The starting design was a 94-residue minibinder directed against a DUF4145 domain-containing protein from Thermus.

Target sequence: MLYPQTGEAPPPHPDMPPAIRELYEEARGVLPASPRASAALLRVALEGLLEEAGNEKGSLADRLKRAHEEGKLTTQTYKLAGVLRLAGNAAAHYELWKIDPSQGQEDREMILALFEFLNEVTEELIAKPKRLEEMEQKLSRKLREEGP

Starting design: MRRRRRFLGFRPGERTAYRVFRFYIRRGFRNPPRFDERTLRRMAAVFGTVLGDPEKWFRIFKKHERELFRLVVRRLDERDIFRLFQKIMREARQ

Backbone model:
């Protein structure tokens, strides 16, 4: 009897931008063979997500902190960034992109959490603002139609 | 749709490097000013993670900066992206 693979990386958020989705999907496909390659792809995708949201300055850690300080990322999501060693460390930003290869099993669980993190970031930086903008447009149109 | 063609002949680390290289080049097609020294450092970090020696990769990317910029500005095709990648990989082995 065949079952779905346990611990399989989740699919990309439906609102994930196409170019970033390509990296995310490649990361899903390569994860069984190379957790390091998967993690590297996800970090590139994460920087791309921040750029899509207009957050281009500084280290990855600075960019995540700024997104949180501006109210764009929830405190819970920002704490997850710290657990994933993506924030709260002022070391060289190249170190934030590395996964320790000596921690194979732990690397897989950490990398699965990184997939979930990218989907949460997509929801908060891309999907939620889009939905709020759409709601505002609908309400503005409705109010104008009911006008004086 | 059984695999009769080889996927570029890359080892896994080289495939990841190529995907990231291609991603940044194509991002540059949409917005050439974004293809800058920061991009070279980001590519070097990934290449270093999957192939080792990020400083080596940054030096190589800087050496080929004009070729990389030309590729981006002129929006050369996928074959040109692959060819420059192969040139870079050959140089790294020396």
């Amino acid at each position: 009897m065949l079952y779905p693979q346990t611990g399989e990386a989740p699919p990309p958020h439906p609102d994930m931008p196409p170019a970033i989705r390509e990296l995310y999907e490649e990361a899903r496909g390569v994860l069984p063979a190379s957790p390091r390659a998967s993690a590297a792809l996800l970090r590139v995708a994460l920087e791309g997500l921040l750029e899509e949201a207009g957050n281009e300055k500084g280290s990855l850690a600075d960019r995540l902190k700024r997104a949180h300080e501006e109210g764009k990322l929830t405190t819970q999501t920002y704490k997850l960034a710290g657990v994933l060693r993506l924030a709260g460390n002022a070391a060289a930003h190249y170190e934030l992109w590395k996964i320790d290869p000596s921690q194979g099993q732990e690397d897989r669980e950490m990398i699965l959490a990184l997939f979930e993190f990218l989907n949460e970031v997509t929801e908060e930086l891309i999907a939620k603002p889009k939905r709020l903008e759409e709601m505002e447009q609908k309400l503005s149109r409705k109010l104008r139609e009911e006008g004086p | 749709m059984r695999r009769r063609r080889r996927f570029l002949g890359f080892r896994p680390g080289e495939r990841t490097a190529y995907r990231v290289f291609r991603f940044y080049i194509r991002r540059g097609f949409r917005n050439p000013p974004r293809f800058d020294e920061r991009t070279l450092r980001r590519m070097a970090a990934v290449f270093g993670t999957v192939l080792g020696d990020p400083e080596k990769w940054f030096r190589i990317f800087k050496k080929h900066e004009r070729e990389l910029f030309r590729l981006v500005v002129r929006r050369l095709d996928e074959r040109d992206i692959f060819r420059l990648f192969q040139k870079i990989m050959r140089e790294a082995r020396q």

All structures and outcomes here were computed, and every statement about binding rests on a predicted score for the interface, not on measurement.

Two binder helices lay across a largely helical face of the target. On helix 1, Thr16, Val20, Phe23 and Tyr24 covered a nonpolar patch formed by target Ala19, Leu23, Ala37, Leu41 and Val44. Around it, binder Arg15 and Arg19 paired with target Glu26, Arg27 with Glu51, and the loop residue Arg34 with Glu51 and Glu56. Helix 2 reached target Arg36, Ala37, Glu47, Tyr94 and Trp97.

## Design 1

R22K and R41L were introduced together. Binder Arg22, on helix 1, had grazed target Glu22, while Arg41, on helix 2, rested against target Tyr94. The score was essentially unchanged, and the starting design was retained. Lys22 formed a salt bridge with Glu22, and Leu41 made no lasting contact. Either both changes mattered little or they offset each other.

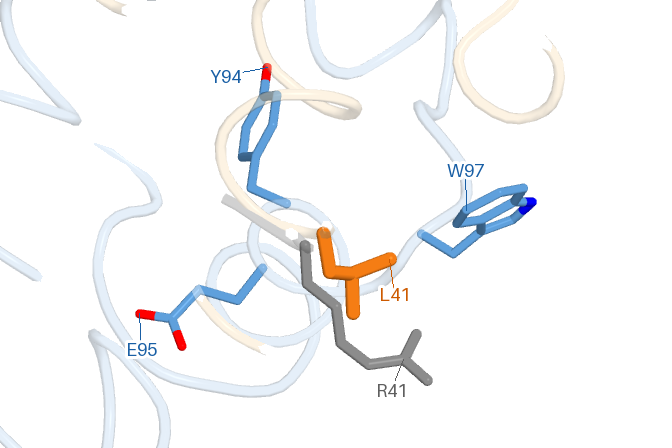
R41L near target Tyr94, Glu95 and Trp97, with the old side chain in gray, the new one in orange and target residues in blue. Only one of the repeated predictions is pictured each time, with dashes for its possible hydrogen bonds; the text counts only contacts that most of the models share.

## Design 2

R27E reversed a charge on helix 1 that had paired with target Glu51, and R41K shortened the side chain lying against target Tyr94. The pair was predicted to impair binding, and the model could not place the binder reliably. Repulsion between the new glutamate and Glu51 is the likelier cause, since design 1 had tolerated losing Arg41.

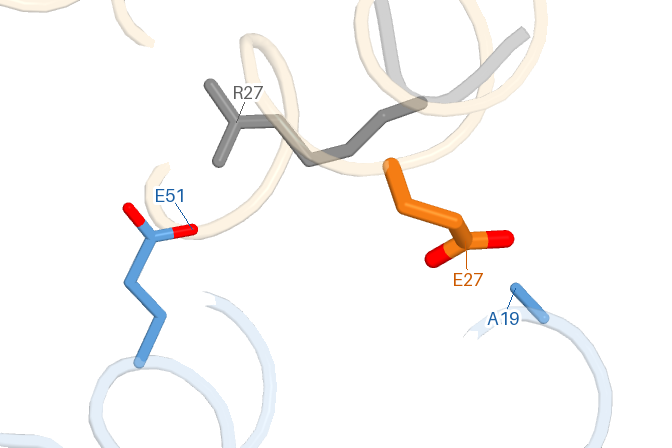
R27E with target Ala19 and Glu51.

## Design 3

This design combined F23L and R30M. Binder Phe23 had sat against target Ala19, Leu23 and Val44, and Arg30, in the loop, had brushed target Glu52. The calculation strongly disfavored the result and gave no dependable binding arrangement. Leucine may cover the nonpolar patch less fully than a phenyl ring, although a positive charge was also lost near the target's glutamates.

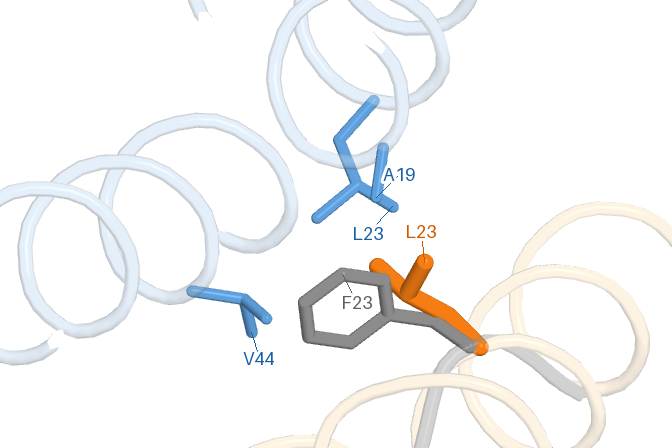
F23L, overlaid on the earlier pose, with target Ala19, Leu23 and Val44.

## Design 4

R22Q neutralized the residue at the edge of target Glu22, and F23W enlarged the ring contacting target Ala19, Leu23 and Val44. By the score, this design was inferior to the start, and its placement was uncertain. Tryptophan is aromatic too, but its larger indole may fit this patch poorly; the lost charge could also have contributed.

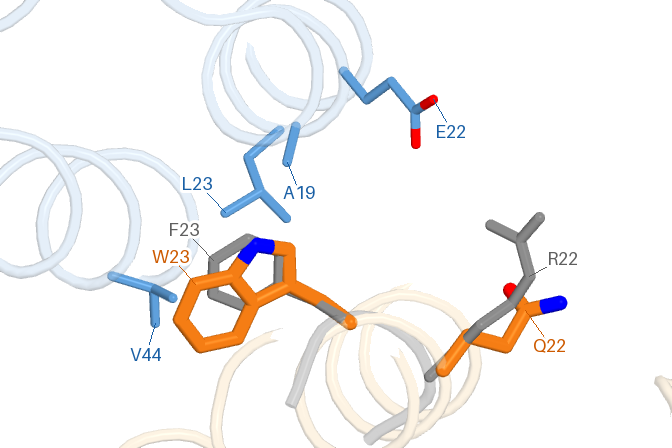
F23W and R22Q, overlaid on the earlier pose, with target Ala19, Glu22, Leu23 and Val44.

## Design 5

F23L, at the nonpolar patch, was next paired with R34M, which replaced the loop arginine bridging target Glu51 and Glu56. The predicted effect was strongly negative, with no well-defined complex. Methionine cannot form those salt bridges, but the resemblance to design 3 suggests the shared loss of Phe23 as a cause.

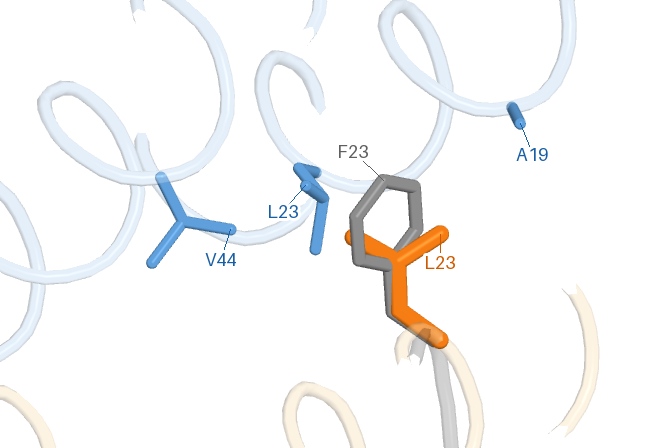
F23L, superimposed on the earlier pose, beside target Ala19, Leu23 and Val44.

## Design 6

R22V, F23M and R34Q altered the binder's slight contact with target Glu22, its ring on the nonpolar patch and its salt bridges to Glu51 and Glu56, respectively. By the model, this variant was much less likely to bind, and it could not be positioned with confidence. Exchanging a rigid ring for flexible methionine while removing two positive charges plausibly weakened both packing and electrostatic attraction.

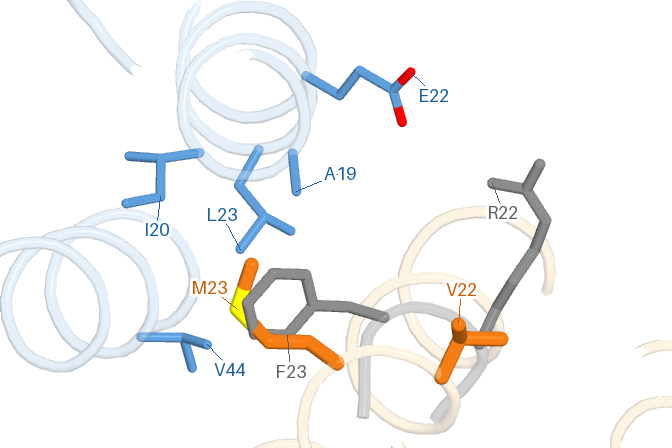
F23M and R22V with target Ala19, Ile20, Glu22, Leu23 and Val44.

## Design 7

Here F23M, at the same patch, accompanied T16V and R42W. Binder Thr16 had contacted target Ala37 and Leu41, while Arg42 paired with target Glu47 close to the like-charged Arg63. The design was far inferior by the score and lacked a reliable pose. Tryptophan put a bulky, uncharged group in a charged region, though the loss of Phe23 or of the threonine hydroxyl could also be responsible.

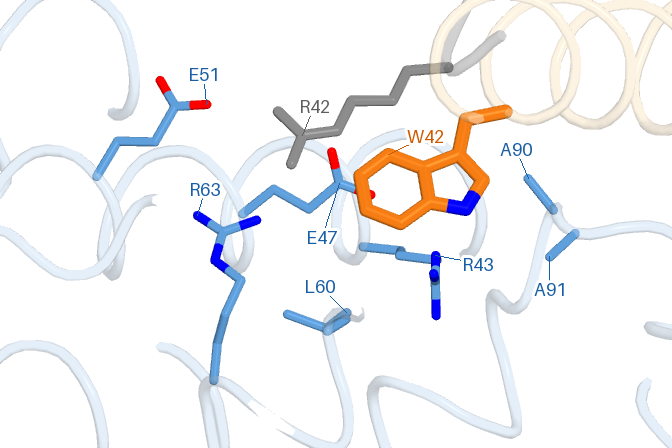
R42W among target Arg43, Glu47, Glu51, Leu60 and Arg63.

## Design 8

V20F enlarged a helix 1 residue that lay against target Val44, and R30D reversed the loop charge bordering target Glu52. Together they were predicted to impair binding severely, leaving the binder's position unresolved. Phenylalanine may have crowded the space between the helices, and aspartate may have been repelled by the acidic surface.

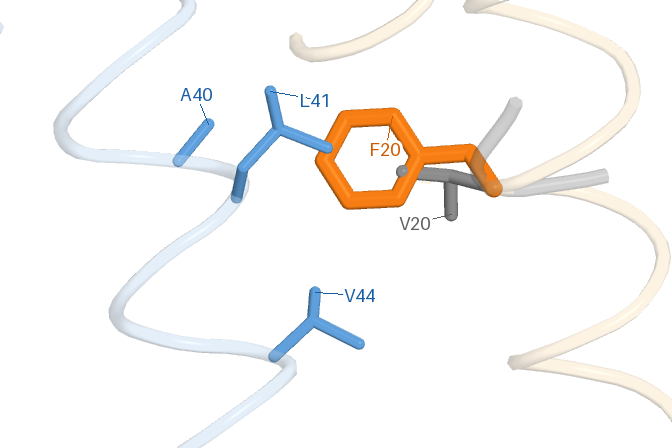
V20F with target Ala40, Leu41 and Val44.

## Design 9

N31R changed a loop residue with no persistent target contact, and R42K changed the partner of target Glu47, near Arg63. The calculation favored this design, which became the best design so far. Arg31 made no lasting contact either, and Lys42 kept both the salt bridge and the proximity to Arg63. The contacts do not explain the gain, although extra positive charge might suit this acidic face.

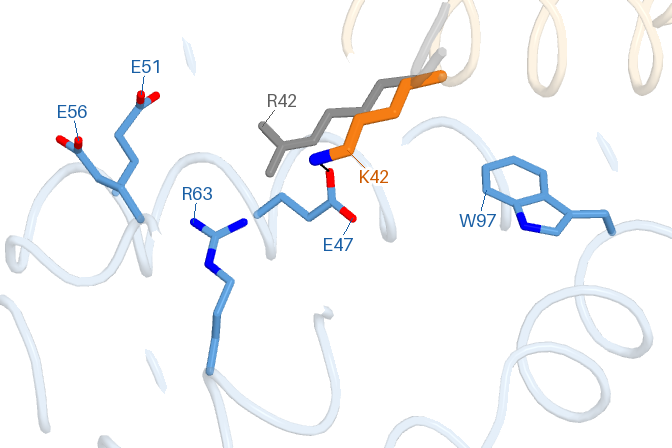
R42K with target Glu47, Glu51, Glu56, Arg63 and Trp97.

## Design 10

F23I and R34D were made in design 9, where binder Phe23 still covered target Ala19, Leu23 and Val44, and Arg34 paired with Glu56. The predicted effect was large and negative, and no trustworthy arrangement emerged. Branched isoleucine probably could not reproduce the ring's flat surface, and aspartate would turn attraction to Glu56 into repulsion.

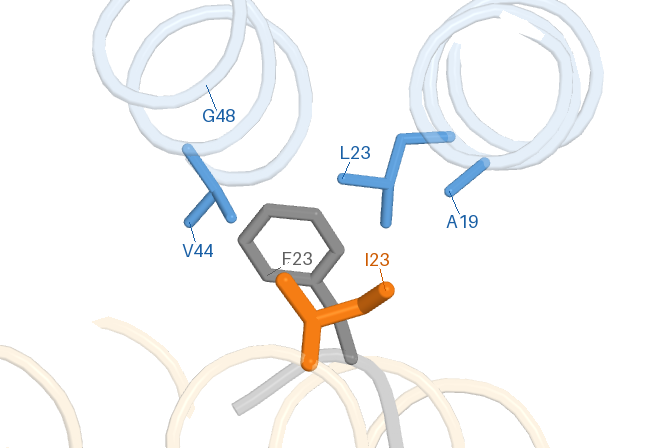
F23I with target Ala19, Leu23, Val44 and Gly48.

## Design 11

R19K and A45G followed. In the best design so far, binder Arg19 formed salt bridges with target Glu22 and Glu26, whereas Ala45, on helix 2, had no stable contact. The variant was far superior by the score and replaced design 9. Lys19 retained the pairing with Glu26, Gly45 lightly touched target Tyr94, and binder Thr49 gained contact with target Ala40. Removing a methyl group may have let helix 2 settle closer, but neither mutation was tested alone.

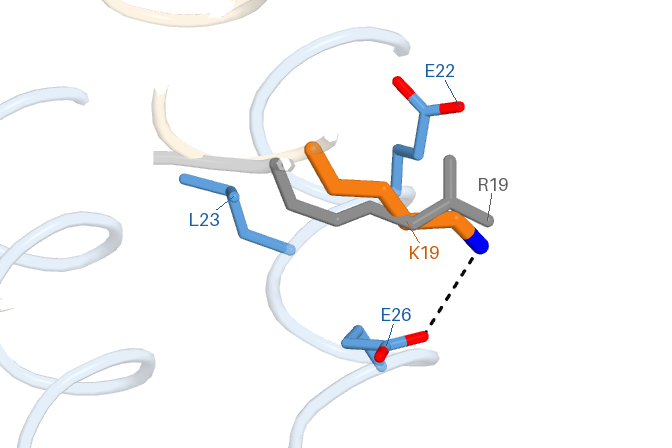
R19K with target Glu22, Leu23 and Glu26.

## Design 12

V50I lengthened a helix 2 residue that just reached target Ala37, and P54A replaced a helix 3 proline resting on target Tyr94. Predicted binding stayed about level, so design 11 was kept. Ile50 and Ala54 made much the same contacts as their predecessors, and binder Arg34 regained a salt bridge with Glu51. The proline ring appeared dispensable.

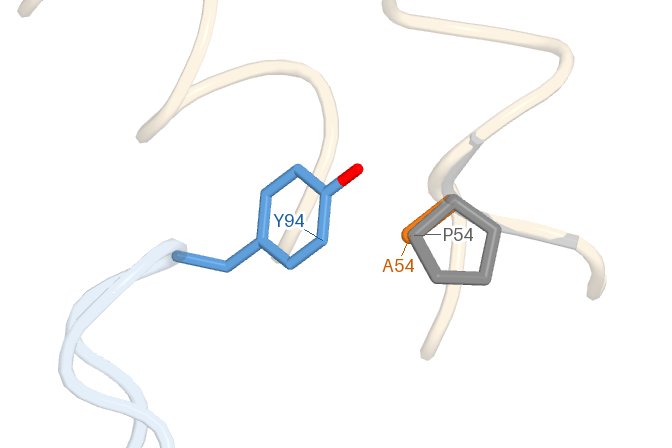
P54A with target Tyr94.

## Design 13

This design carried Y18F, V46A and T49Q. Binder Tyr18 had no regular target contact, Val46 skimmed target Ala40 and Val44, and Thr49 lay against Arg36 and Ala40. It was less likely to bind than design 11, by the model. Phe18 and Ala46 changed little locally, and Gln49 hydrogen-bonded to the backbone of Arg36. Elsewhere, binder Thr16 lost its packing against target Glu26, and Arg30 lost a salt bridge with Glu56. These losses may have outweighed the new bond, but cannot be traced to one mutation.

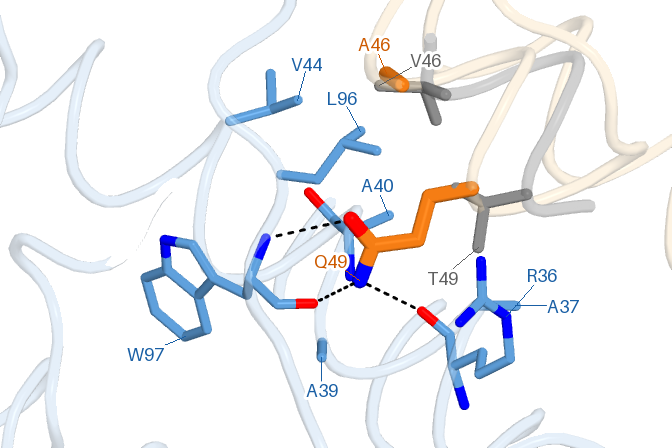
T49Q and V46A with target Arg36, Ala37, Ala40, Val44, Leu96 and Trp97.

## Design 14

G45I and P54W enlarged two binder residues beside target Tyr94, which Gly45 had grazed and Pro54 had rested on. The combination was heavily disfavored by the calculation. The binder shifted: Ile45 met target Trp97 and Ile99, Thr49 also reached Ile99, and Trp54 found no steady partner. Binder Phe23 lost contact with target Ala19. Added bulk seems to have displaced the binder, disturbing even helix 1.

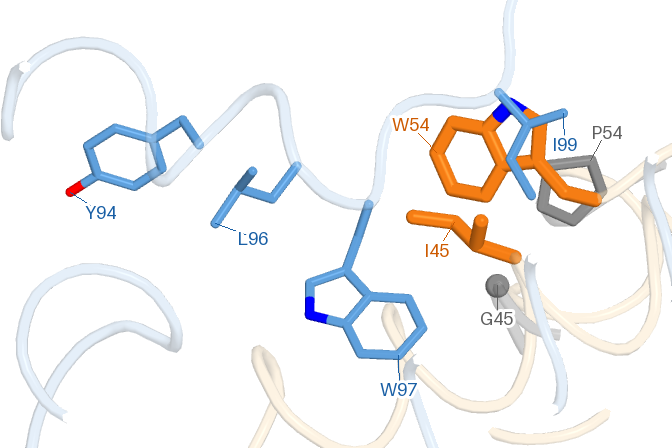
G45I and P54W with target Tyr94, Leu96, Trp97 and Ile99.

## Design 15

T16S, T49Q and V50I were made together. Binder Thr16 had hydrogen-bonded to target Glu26 and touched Leu41, Thr49 lay against Arg36 and Ala40, and Val50 just reached Ala37. The set was predicted to improve binding and became the best design so far. Ser16 preserved the threonine's contacts. Gln49 formed hydrogen bonds with Arg36, involving the backbone of each residue, and extended to Leu96. Ile50 now pressed against Ala37 and Ala40, and binder Val46 against Val44. Because T49Q and V50I had each appeared earlier without a net gain, the tighter fit of helix 2 may depend on the combination.

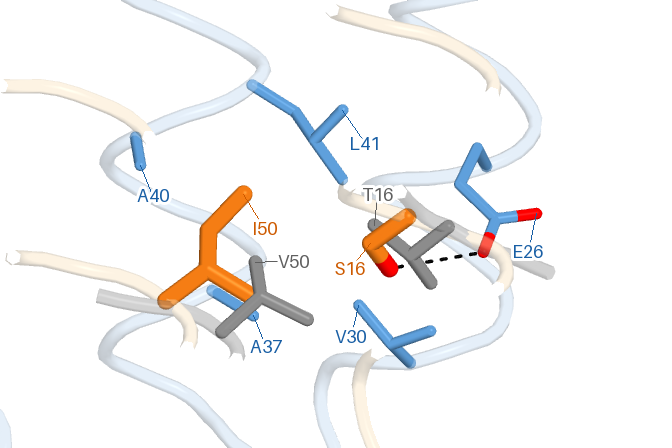
T16S and V50I with target Glu26, Val30, Ala37, Ala40 and Leu41.

## Design 16

S16A removed the binder hydroxyl bonded to target Glu26, and V46A trimmed the side chain against target Val44. The predicted effect was negligible, and design 15 stood. Ala16 kept only its contact with Leu41, while Ala46 lightly touched Ala40 and Val44. The hydrogen bonds to Glu26 thus seemed nonessential, perhaps because nearby basic residues also engaged that glutamate.

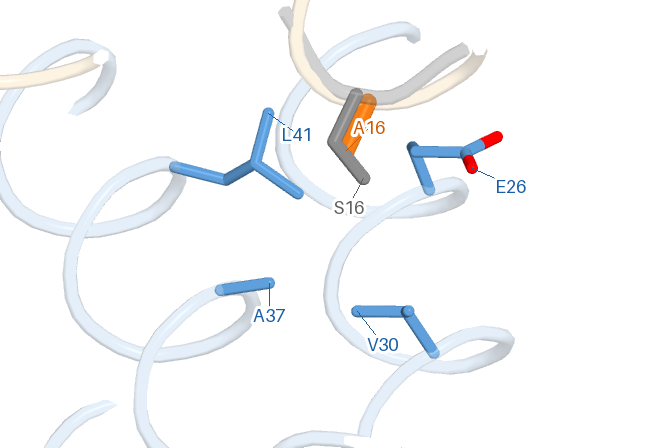
S16A with target Glu26, Val30, Ala37 and Leu41.

## Design 17

V20H, R22Y and Q49I were combined. Binder Val20 had lightly touched target Leu23 and Leu41, Arg22 now paired with Glu22, and Gln49 hydrogen-bonded to Arg36 while contacting Ala40 and Leu96. The design scored as markedly inferior, and the model settled on no clear complex. Histidine brought a polar ring to the nonpolar patch, tyrosine removed a charge, and isoleucine lacked a hydrogen-bonding side chain; any of these could have contributed.

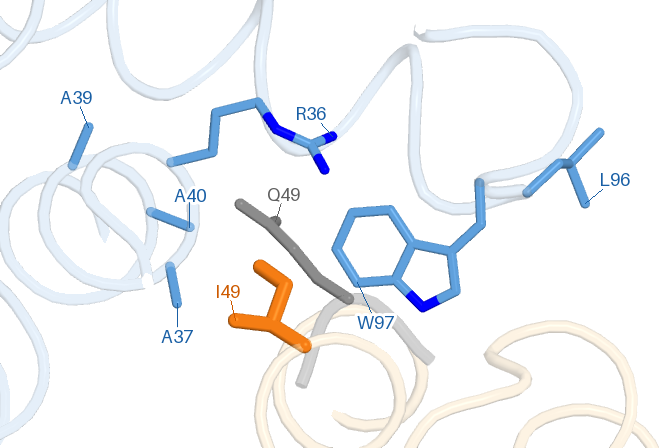
Q49I with target Arg36, Ala37, Ala39, Ala40, Leu96 and Trp97.

## Design 18

R22K and R30K exchanged binder arginines that paired with target Glu22 and with Glu51 and Glu56, respectively. The calculation showed no clear preference, so neither was carried forward. Lys22 kept its salt bridge, Lys30 held only Glu51, and binder Lys19 gained packing against Glu22. Positive charge seemed to matter more here than which residue supplied it.

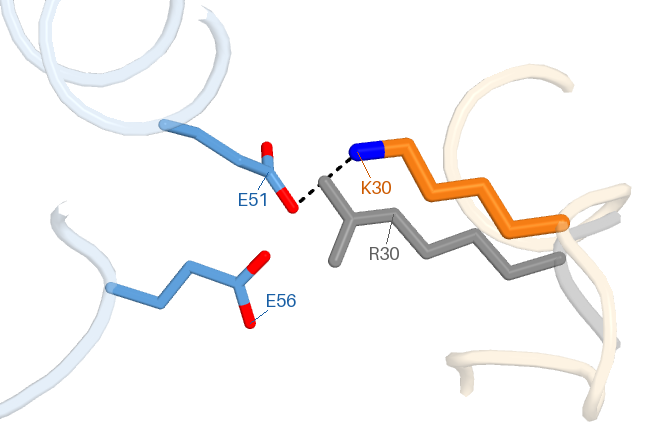
R30K with target Glu51 and Glu56.

## Final design

Design 15 was the best overall, carrying T16S, R19K, N31R, R42K, A45G, T49Q and V50I. It was far superior to the start by the score, and its interface was predicted with confidence.

Final sequence: MRRRRRFLGFRPGERSAYKVFRFYIRRGFRRPPRFDERTLRKMAGVFGQILGDPEKWFRIFKKHERELFRLVVRRLDERDIFRLFQKIMREARQ

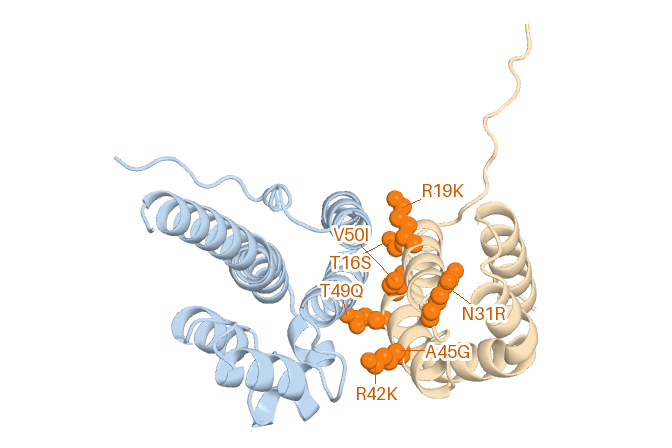
The final complex, with the target in pale blue, the binder in pale orange and side chains that differ from the start as orange spheres.

## What the predictions favor

The predictions favor a nonpolar center bordered by positive charge. Binder position 23 appears to need phenylalanine against target Ala19, Leu23 and Val44, with Tyr24 alongside. Every design replacing Phe23 was disfavored, although each carried other mutations. Position 20 was best left as valine, since both designs with a ring there scored far lower.

Basic residues at binder positions 15, 19, 22, 27, 30 and 34 complement target Glu22, Glu26, Glu51 and Glu56. Lysine was acceptable at 19, 22 and 30, and also at 42, near Glu47 and Arg63. Small residues suited position 16, with or without a hydroxyl. On helix 2, the favored arrangement combined Gly45, Gln49 bonded to target Arg36, and Ile50 against Ala37 and Ala40.

The model argues against acidic residues at binder positions 27, 30 and 34, and against adding bulk at 45 and 54 together, beside target Tyr94. Because all mutations were tested in groups, these preferences remain inferences.